# Side-chain changes in a minibinder against a response regulator

The target is a response regulator transcription factor from Gammaproteobacteria, possibly a single domain of it, and the binder is a 74-residue helical minibinder.

Target sequence: DHRSIAQVRNLFQRQHTSLGNASEADMVDRLSGREMMVLQQLAKGKTNKEIADGMFLSNKTVSTYKTRLLLKLNARSLVDLIELAQRNGLV

Starting binder sequence: SPEELSEKEKKEMRKLMKEVAKEIGKEKEFDKAWEKIKNDKDYILDMAHNAKLAKKNPKYAGGVLDLIDIILDL

The site on the target comprises the loop residues Phe56, Leu57 and Ser58 and the helical residues Arg34, Glu35, Lys60, Thr61, Thr64, Tyr65, Arg68 and Lys72. It mixes hydroxyl groups, nonpolar surface and mostly positive charges. All structures here are predicted, and the binding outcomes are computed from them rather than measured. Each step alters the template, meaning the best design so far, and is compared with it.

## Helix 1 and the target-facing side of helices 3 and 4

Step 1 makes the change I24L in binder helix 1, and predicted affinity rises sharply. The starting design cannot be placed reliably on the target, whereas this variant can. Leu24 makes no consistent contact with the target, so contacts do not explain the gain. Leucine suits a helix better than the β-branched isoleucine and may help the binder's own fold. This variant becomes the template.

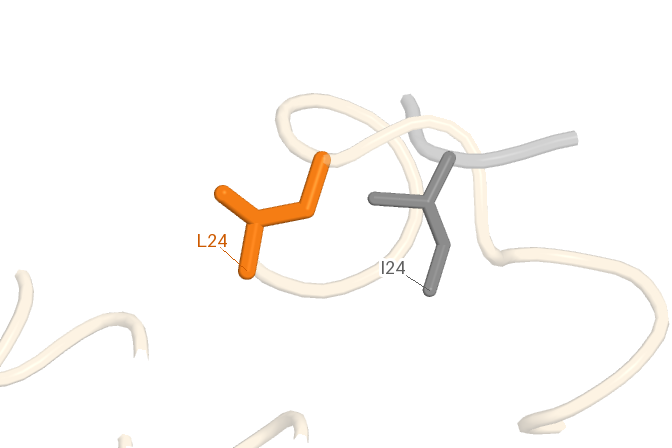
I24L is shown with the old binder laid onto the new pose and no target residue near enough to draw; in close-ups the old side chain is gray, the new one orange and target residues blue. Throughout, dashed lines are the polar contacts of just the one model drawn; the discussion ignores those that don't recur across predictions.

Step 2 combines Y43S and D46T in helix 3 with L67A in helix 4, and the variant ranks far worse. In the template, binder Tyr43 rests against target Thr64, and binder Leu67 against target Thr61. Binder Asp46 hydrogen-bonds to target Ser58 and Thr61 and lies against Lys60 and Thr61. The variant has no dependable binding mode. Shrinking two large side chains while removing a carboxylate plausibly strips too much from this face, but no single change can be blamed.

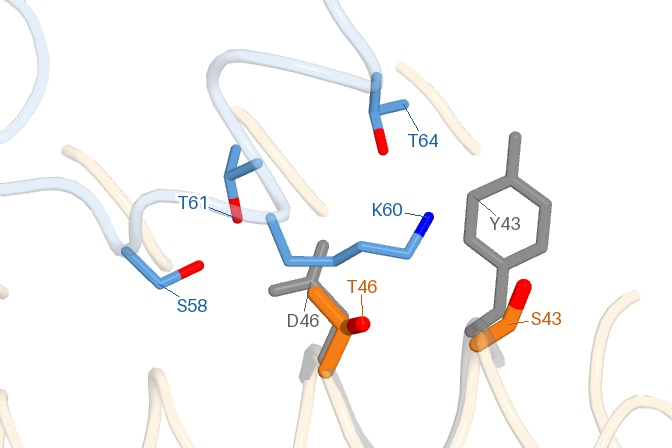
D46T and Y43S are shown with target Ser58, Lys60, Thr61 and Thr64, the variant laid onto the earlier design's pose.

Step 3 introduces N50K, K59F and D73A, with a strongly negative predicted effect. Binder Asn50, in helix 3, originally hydrogen-bonds to target Ser58 and Thr61. In helix 4, Lys59 leans on target Phe56, and Asp73 forms salt bridges with target Arg68 and Lys72, although it also sits near the like-charged Glu35. Again the complex cannot be modelled with confidence. Lysine is probably too long to reproduce the asparagine's bonds, and alanine cannot form salt bridges, but their contributions are not separated.

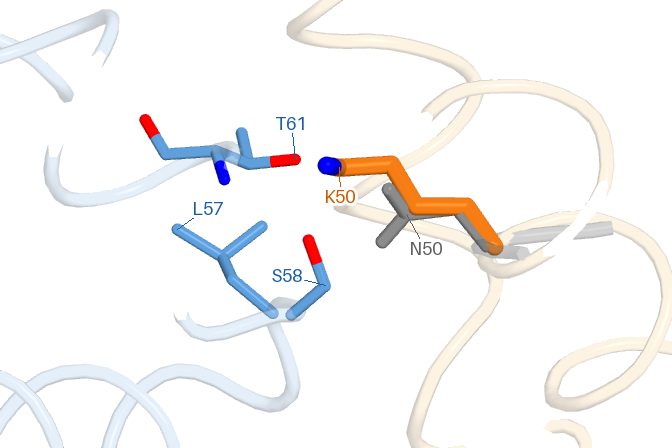
N50K is shown with target Leu57, Ser58 and Thr61, the variant laid onto the earlier design's pose.

Step 4 places P2D, L5E and L24A in helix 1, and the variant ranks better. None of these positions holds a lasting contact with the target before or after, so any explanation is indirect. Acidic residues near a helix's N-terminus tend to stabilize it and could also complement the basic site, while alanine, like leucine, is a good helix former. All three changes pass into the template.

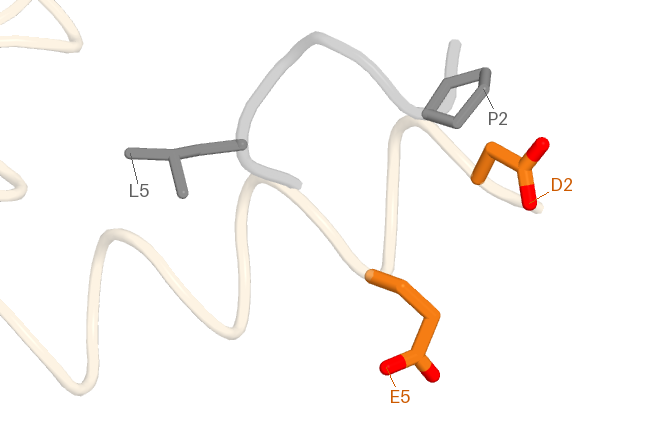
P2D and L5E are shown with the old binder laid onto the new pose and no target residue near enough to draw.

## Helix 3 beside target Ser58 and Lys60

Step 5 tests H49D, and predicted affinity is essentially unchanged. Binder His49 sits against target Ser58, whereas the aspartate only grazes Ser58 and Lys60. Binder Asp46 loses its hydrogen bond to target Ser58, and binder Asp66 its contact with target Leu57, while binder Leu67 gains one with target Thr64. These shifts appear either minor or mutually offsetting. The template keeps His49.

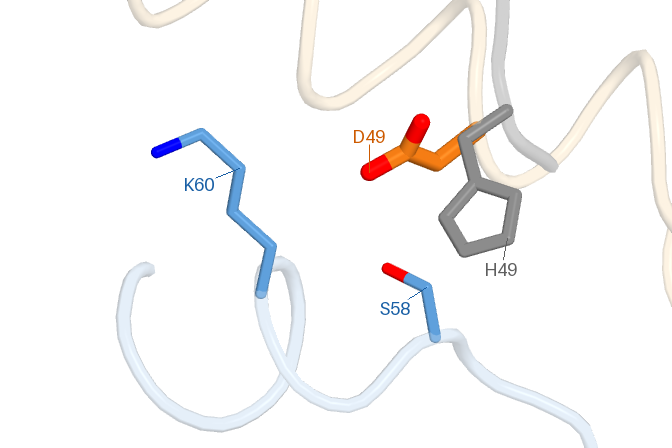
H49D is shown with target Ser58 and Lys60.

With E35K, M47H and N50D in step 6, the design is predicted to bind much more weakly. Binder position 35, in helix 2, stays out of the interface. The new His47 reaches target Lys60, which Met47 does not steadily touch. Asp50 hydrogen-bonds to target Ser58 and Thr61 but lacks the asparagine's bond to the Ser58 backbone. Binder Asp46 gains a salt bridge to Lys60 while giving up its bonds to Ser58 and Thr61 and its close fit against Thr61. That disturbance may account for the loss, though this step alone cannot assign it to one change.

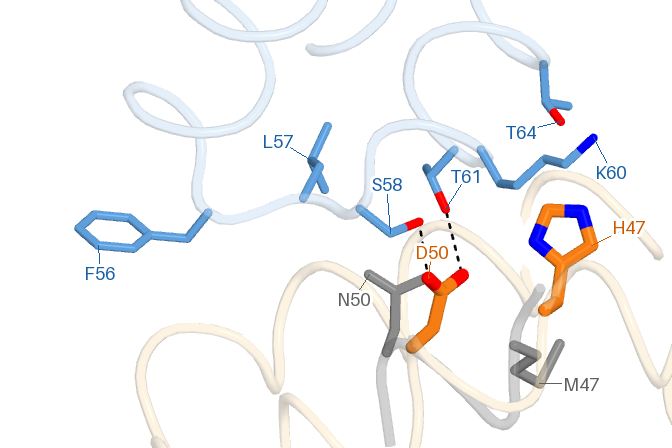
N50D and M47H are shown with target Phe56, Leu57, Ser58, Lys60, Thr61 and Thr64.

Step 7 makes the single change D46Y, and predicted affinity falls steeply. In the template, Asp46 hydrogen-bonds to target Ser58, Thr61 and Thr64 and nestles against Lys60 and Thr61. With tyrosine there, no reliable placement on the target emerges. A compact carboxylate can accept bonds from several neighboring hydroxyls at once, and a bulky aromatic ring probably neither fits this space nor replaces those bonds.

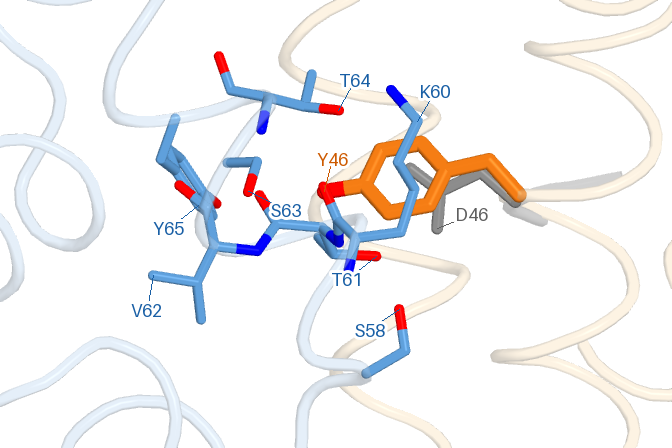
D46Y is shown with target Ser58, Lys60, Thr61, Val62, Ser63, Thr64 and Tyr65, the variant laid onto the earlier design's pose.

## The outer surface and the polar patch around target Thr61

Step 8 introduces K26N in helix 2, and the predicted effect is neutral. Neither lysine nor asparagine engages the target consistently here, which fits an exchange of polar residues outside the interface. The change is not carried forward.

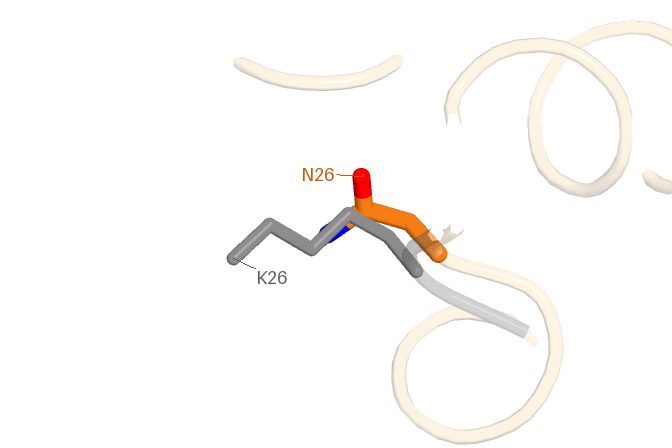
K26N is shown with no target residue near enough to draw.

Step 9 combines D46T, N57H and L74Q, and the result ranks far below the template. Binder Thr46 still touches target Lys60 but makes none of the aspartate's hydrogen bonds. Binder loop position 57 loses a faint contact with target Phe56, and the terminal Gln74 only brushes target Arg68, against which Leu74 rests. Binder Asn50 also loses its bond to the target Ser58 backbone. The thinning of the polar network is a likely cause, although the other two changes may contribute alongside D46T.

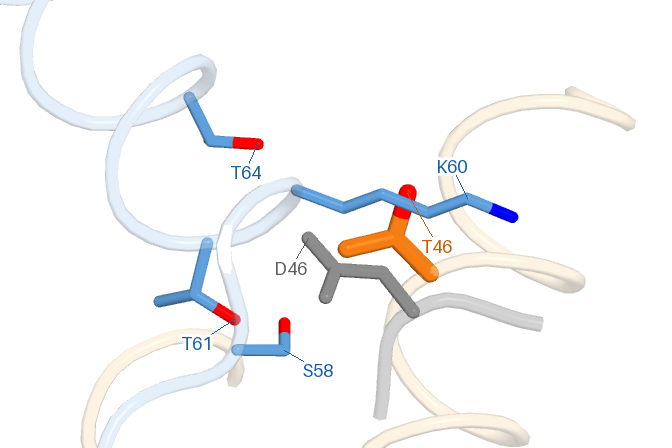
D46T is shown with target Ser58, Lys60, Thr61 and Thr64.

Step 10 brings together K26N, H49D and L53E, and the variant ranks about level with the template. Binder positions 26 and 53 have no stable target contact in either form. As in step 5, Asp49 skims target Ser58 and Lys60, and the binder loses Asp46's bond to Ser58 and Asp66's contact with Leu57. The repetition suggests that these particular contacts are dispensable. The template stays as it is.

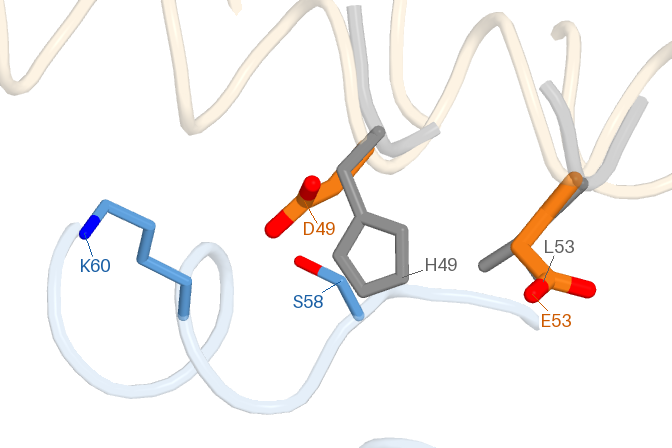
H49D and L53E are shown with target Ser58 and Lys60.

Step 11 applies N50D alone, and the predicted effect is strongly negative. Binder Asn50 hydrogen-bonds to the backbone of target Ser58 and to Thr61. Asp50 still bonds to both residues, but no longer to that backbone. One helical turn away, binder Asp46 loses its bonds to Ser58 and Thr61 and its packing against Thr61, and a new bond from the binder's Ile70 backbone to target Arg68 does not compensate. An amide can both donate and accept hydrogen bonds, whereas a second carboxylate may repel Asp46 and compete for the same hydroxyls.

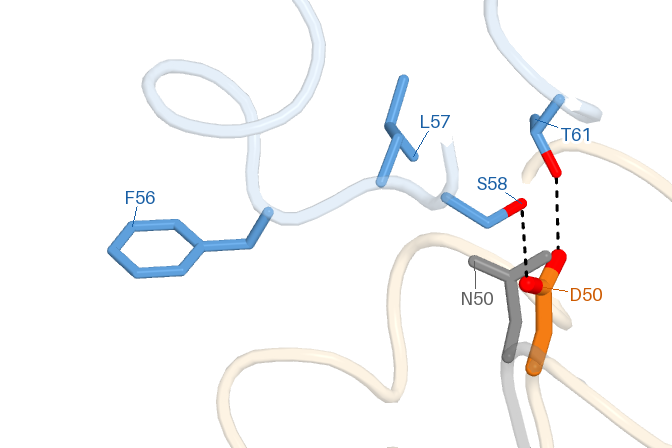
N50D is shown with target Phe56, Leu57, Ser58 and Thr61.

Step 12 applies M47H alone, and the variant is predicted to bind far more weakly. Met47 has no persistent target contact, while His47 lies against target Lys60. Binder Asp46 forms a salt bridge with Lys60 and lets go of target Ser58 and Thr61. The added contacts thus seem to draw Asp46 away from better partners. Either M47H or N50D is enough to produce a large loss like that of step 6.

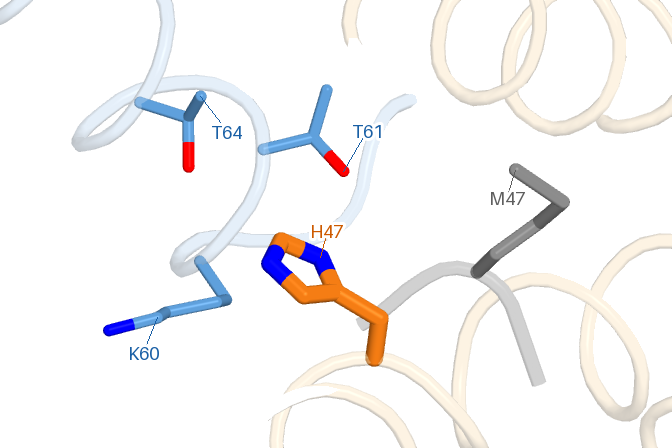
M47H is shown with target Lys60, Thr61 and Thr64.

## Helices 3 and 4 and their flanking loops

Step 13 places N39G in the loop preceding helix 3, and predicted affinity holds steady. Neither residue makes regular contact with the target, and the loop appears to tolerate glycine's flexibility without profiting from it. Asn39 is retained.

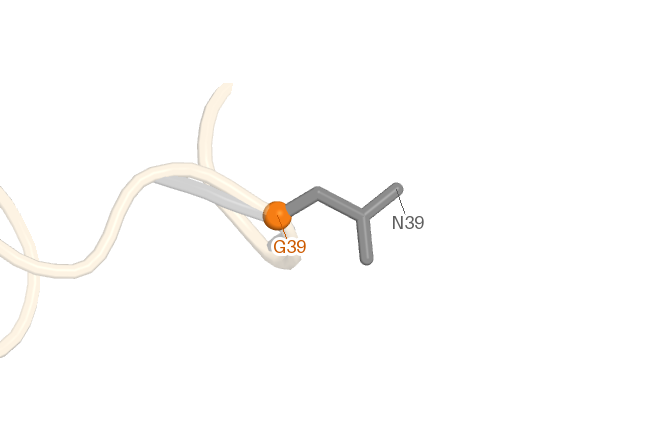
N39G is shown with no target residue near enough to draw.

Step 14 combines D46G, N50D and K59R, and predicted affinity falls by a wide margin. Without a side chain, binder Gly46 makes only glancing contact with target Ser58 and Lys60. Asp50 bonds to target Ser58, this time including its backbone, and to Thr61, while Arg59 preserves the contact with target Phe56. Binder Asp73 loses its salt bridge to target Lys72. Aspartate at position 50 apparently cannot stand in for the one at 46, although the three changes are not separated here.

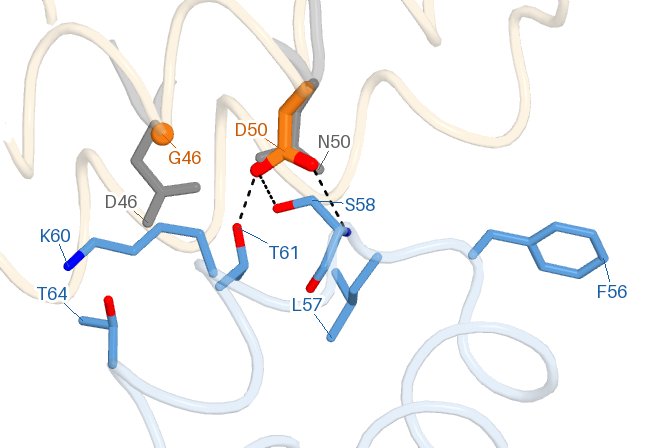
N50D and D46G are shown with target Phe56, Leu57, Ser58, Lys60, Thr61 and Thr64.

Step 15 tests D46N, and the variant ranks worse. Binder Asn46 keeps the hydrogen bonds to target Ser58, Thr61 and Thr64 and the contact with Lys60, but no longer fits closely against Thr61. The penalty is smaller than in the other variants that replace Asp46. Similar shape seems to preserve much of the interaction, while the negative charge may add stronger hydrogen bonds and attraction to Lys60.

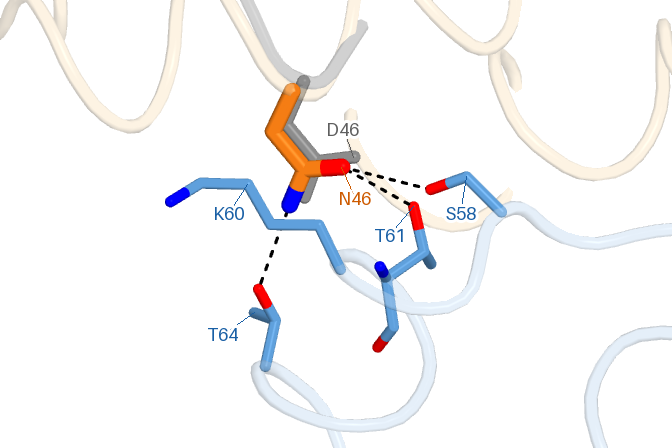
D46N is shown with target Ser58, Lys60, Thr61 and Thr64.

Step 16 introduces Y43E, H49F and L74F, with a large negative predicted effect. In the template, Tyr43 lightly touches target Thr64, His49 meets target Ser58, and Leu74 lies against target Arg68. The variant yields no trustworthy arrangement with the target, so its contacts cannot identify the cause. The phenylalanines may be too bulky, or Glu43 may put unwelcome negative charge near binder Asp46.

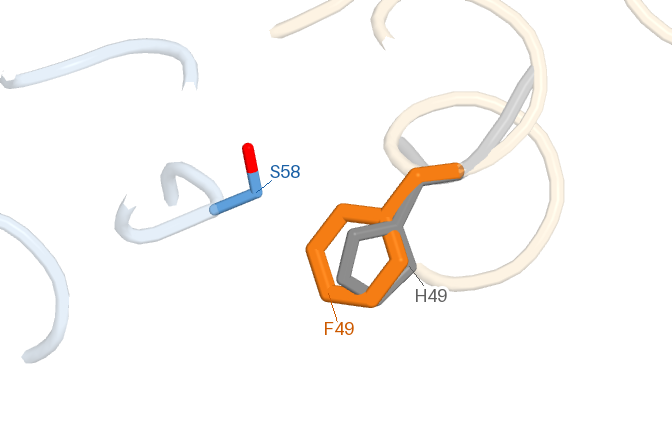
H49F is shown with target Ser58, the variant laid onto the earlier design's pose.

## The whole interface

The best design is the template from step 4, which differs from the start by P2D, L5E and I24A. It ranks far better than the starting design and has a confidently predicted interface, although none of the changed residues steadily contacts the target.

Final binder sequence: SDEEESEKEKKEMRKLMKEVAKEAGKEKEFDKAWEKIKNDKDYILDMAHNAKLAKKNPKYAGGVLDLIDIILDL

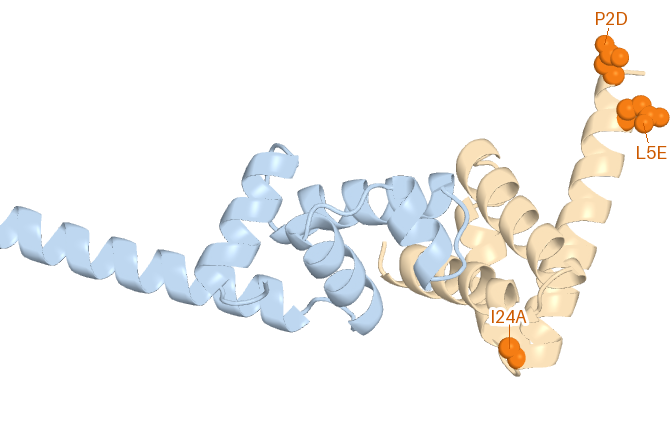
The whole final complex is shown with the target pale blue, the binder pale orange and the side chains that differ from the start as orange spheres.

The predictions favor a binder that meets target Ser58, Thr61 and Thr64 with short polar side chains on helix 3: aspartate at position 46 and neutral asparagine at 50. Asp46's hold on Thr61 appears especially important, since its bond to Ser58 can lapse at no evident cost.

Helix 4 and the C-terminus supply most of the remaining modelled interface. Binder Lys59 and Tyr60 cover target Phe56, binder Leu67 and Ile70 lay nonpolar surface along the target helix from Thr61 to Arg68, and binder Leu74 adjoins Arg68. Binder Asp66 pairs with target Arg34 and hydrogen-bonds to Tyr65, while binder Asp73 pairs with target Arg68 and Lys72. None of these binder positions is changed alone, so their individual needs are inferred from contacts.

The predictions disfavor enlarging, trimming or neutralizing Asp46, adding a carboxylate at position 50, or placing histidine at 47. They tolerate the changes K26N, N39G, H49D and L53E. They favor keeping the polar core intact and pairing it with a helix 1 that has an acidic N-terminus and a good helix former at position 24.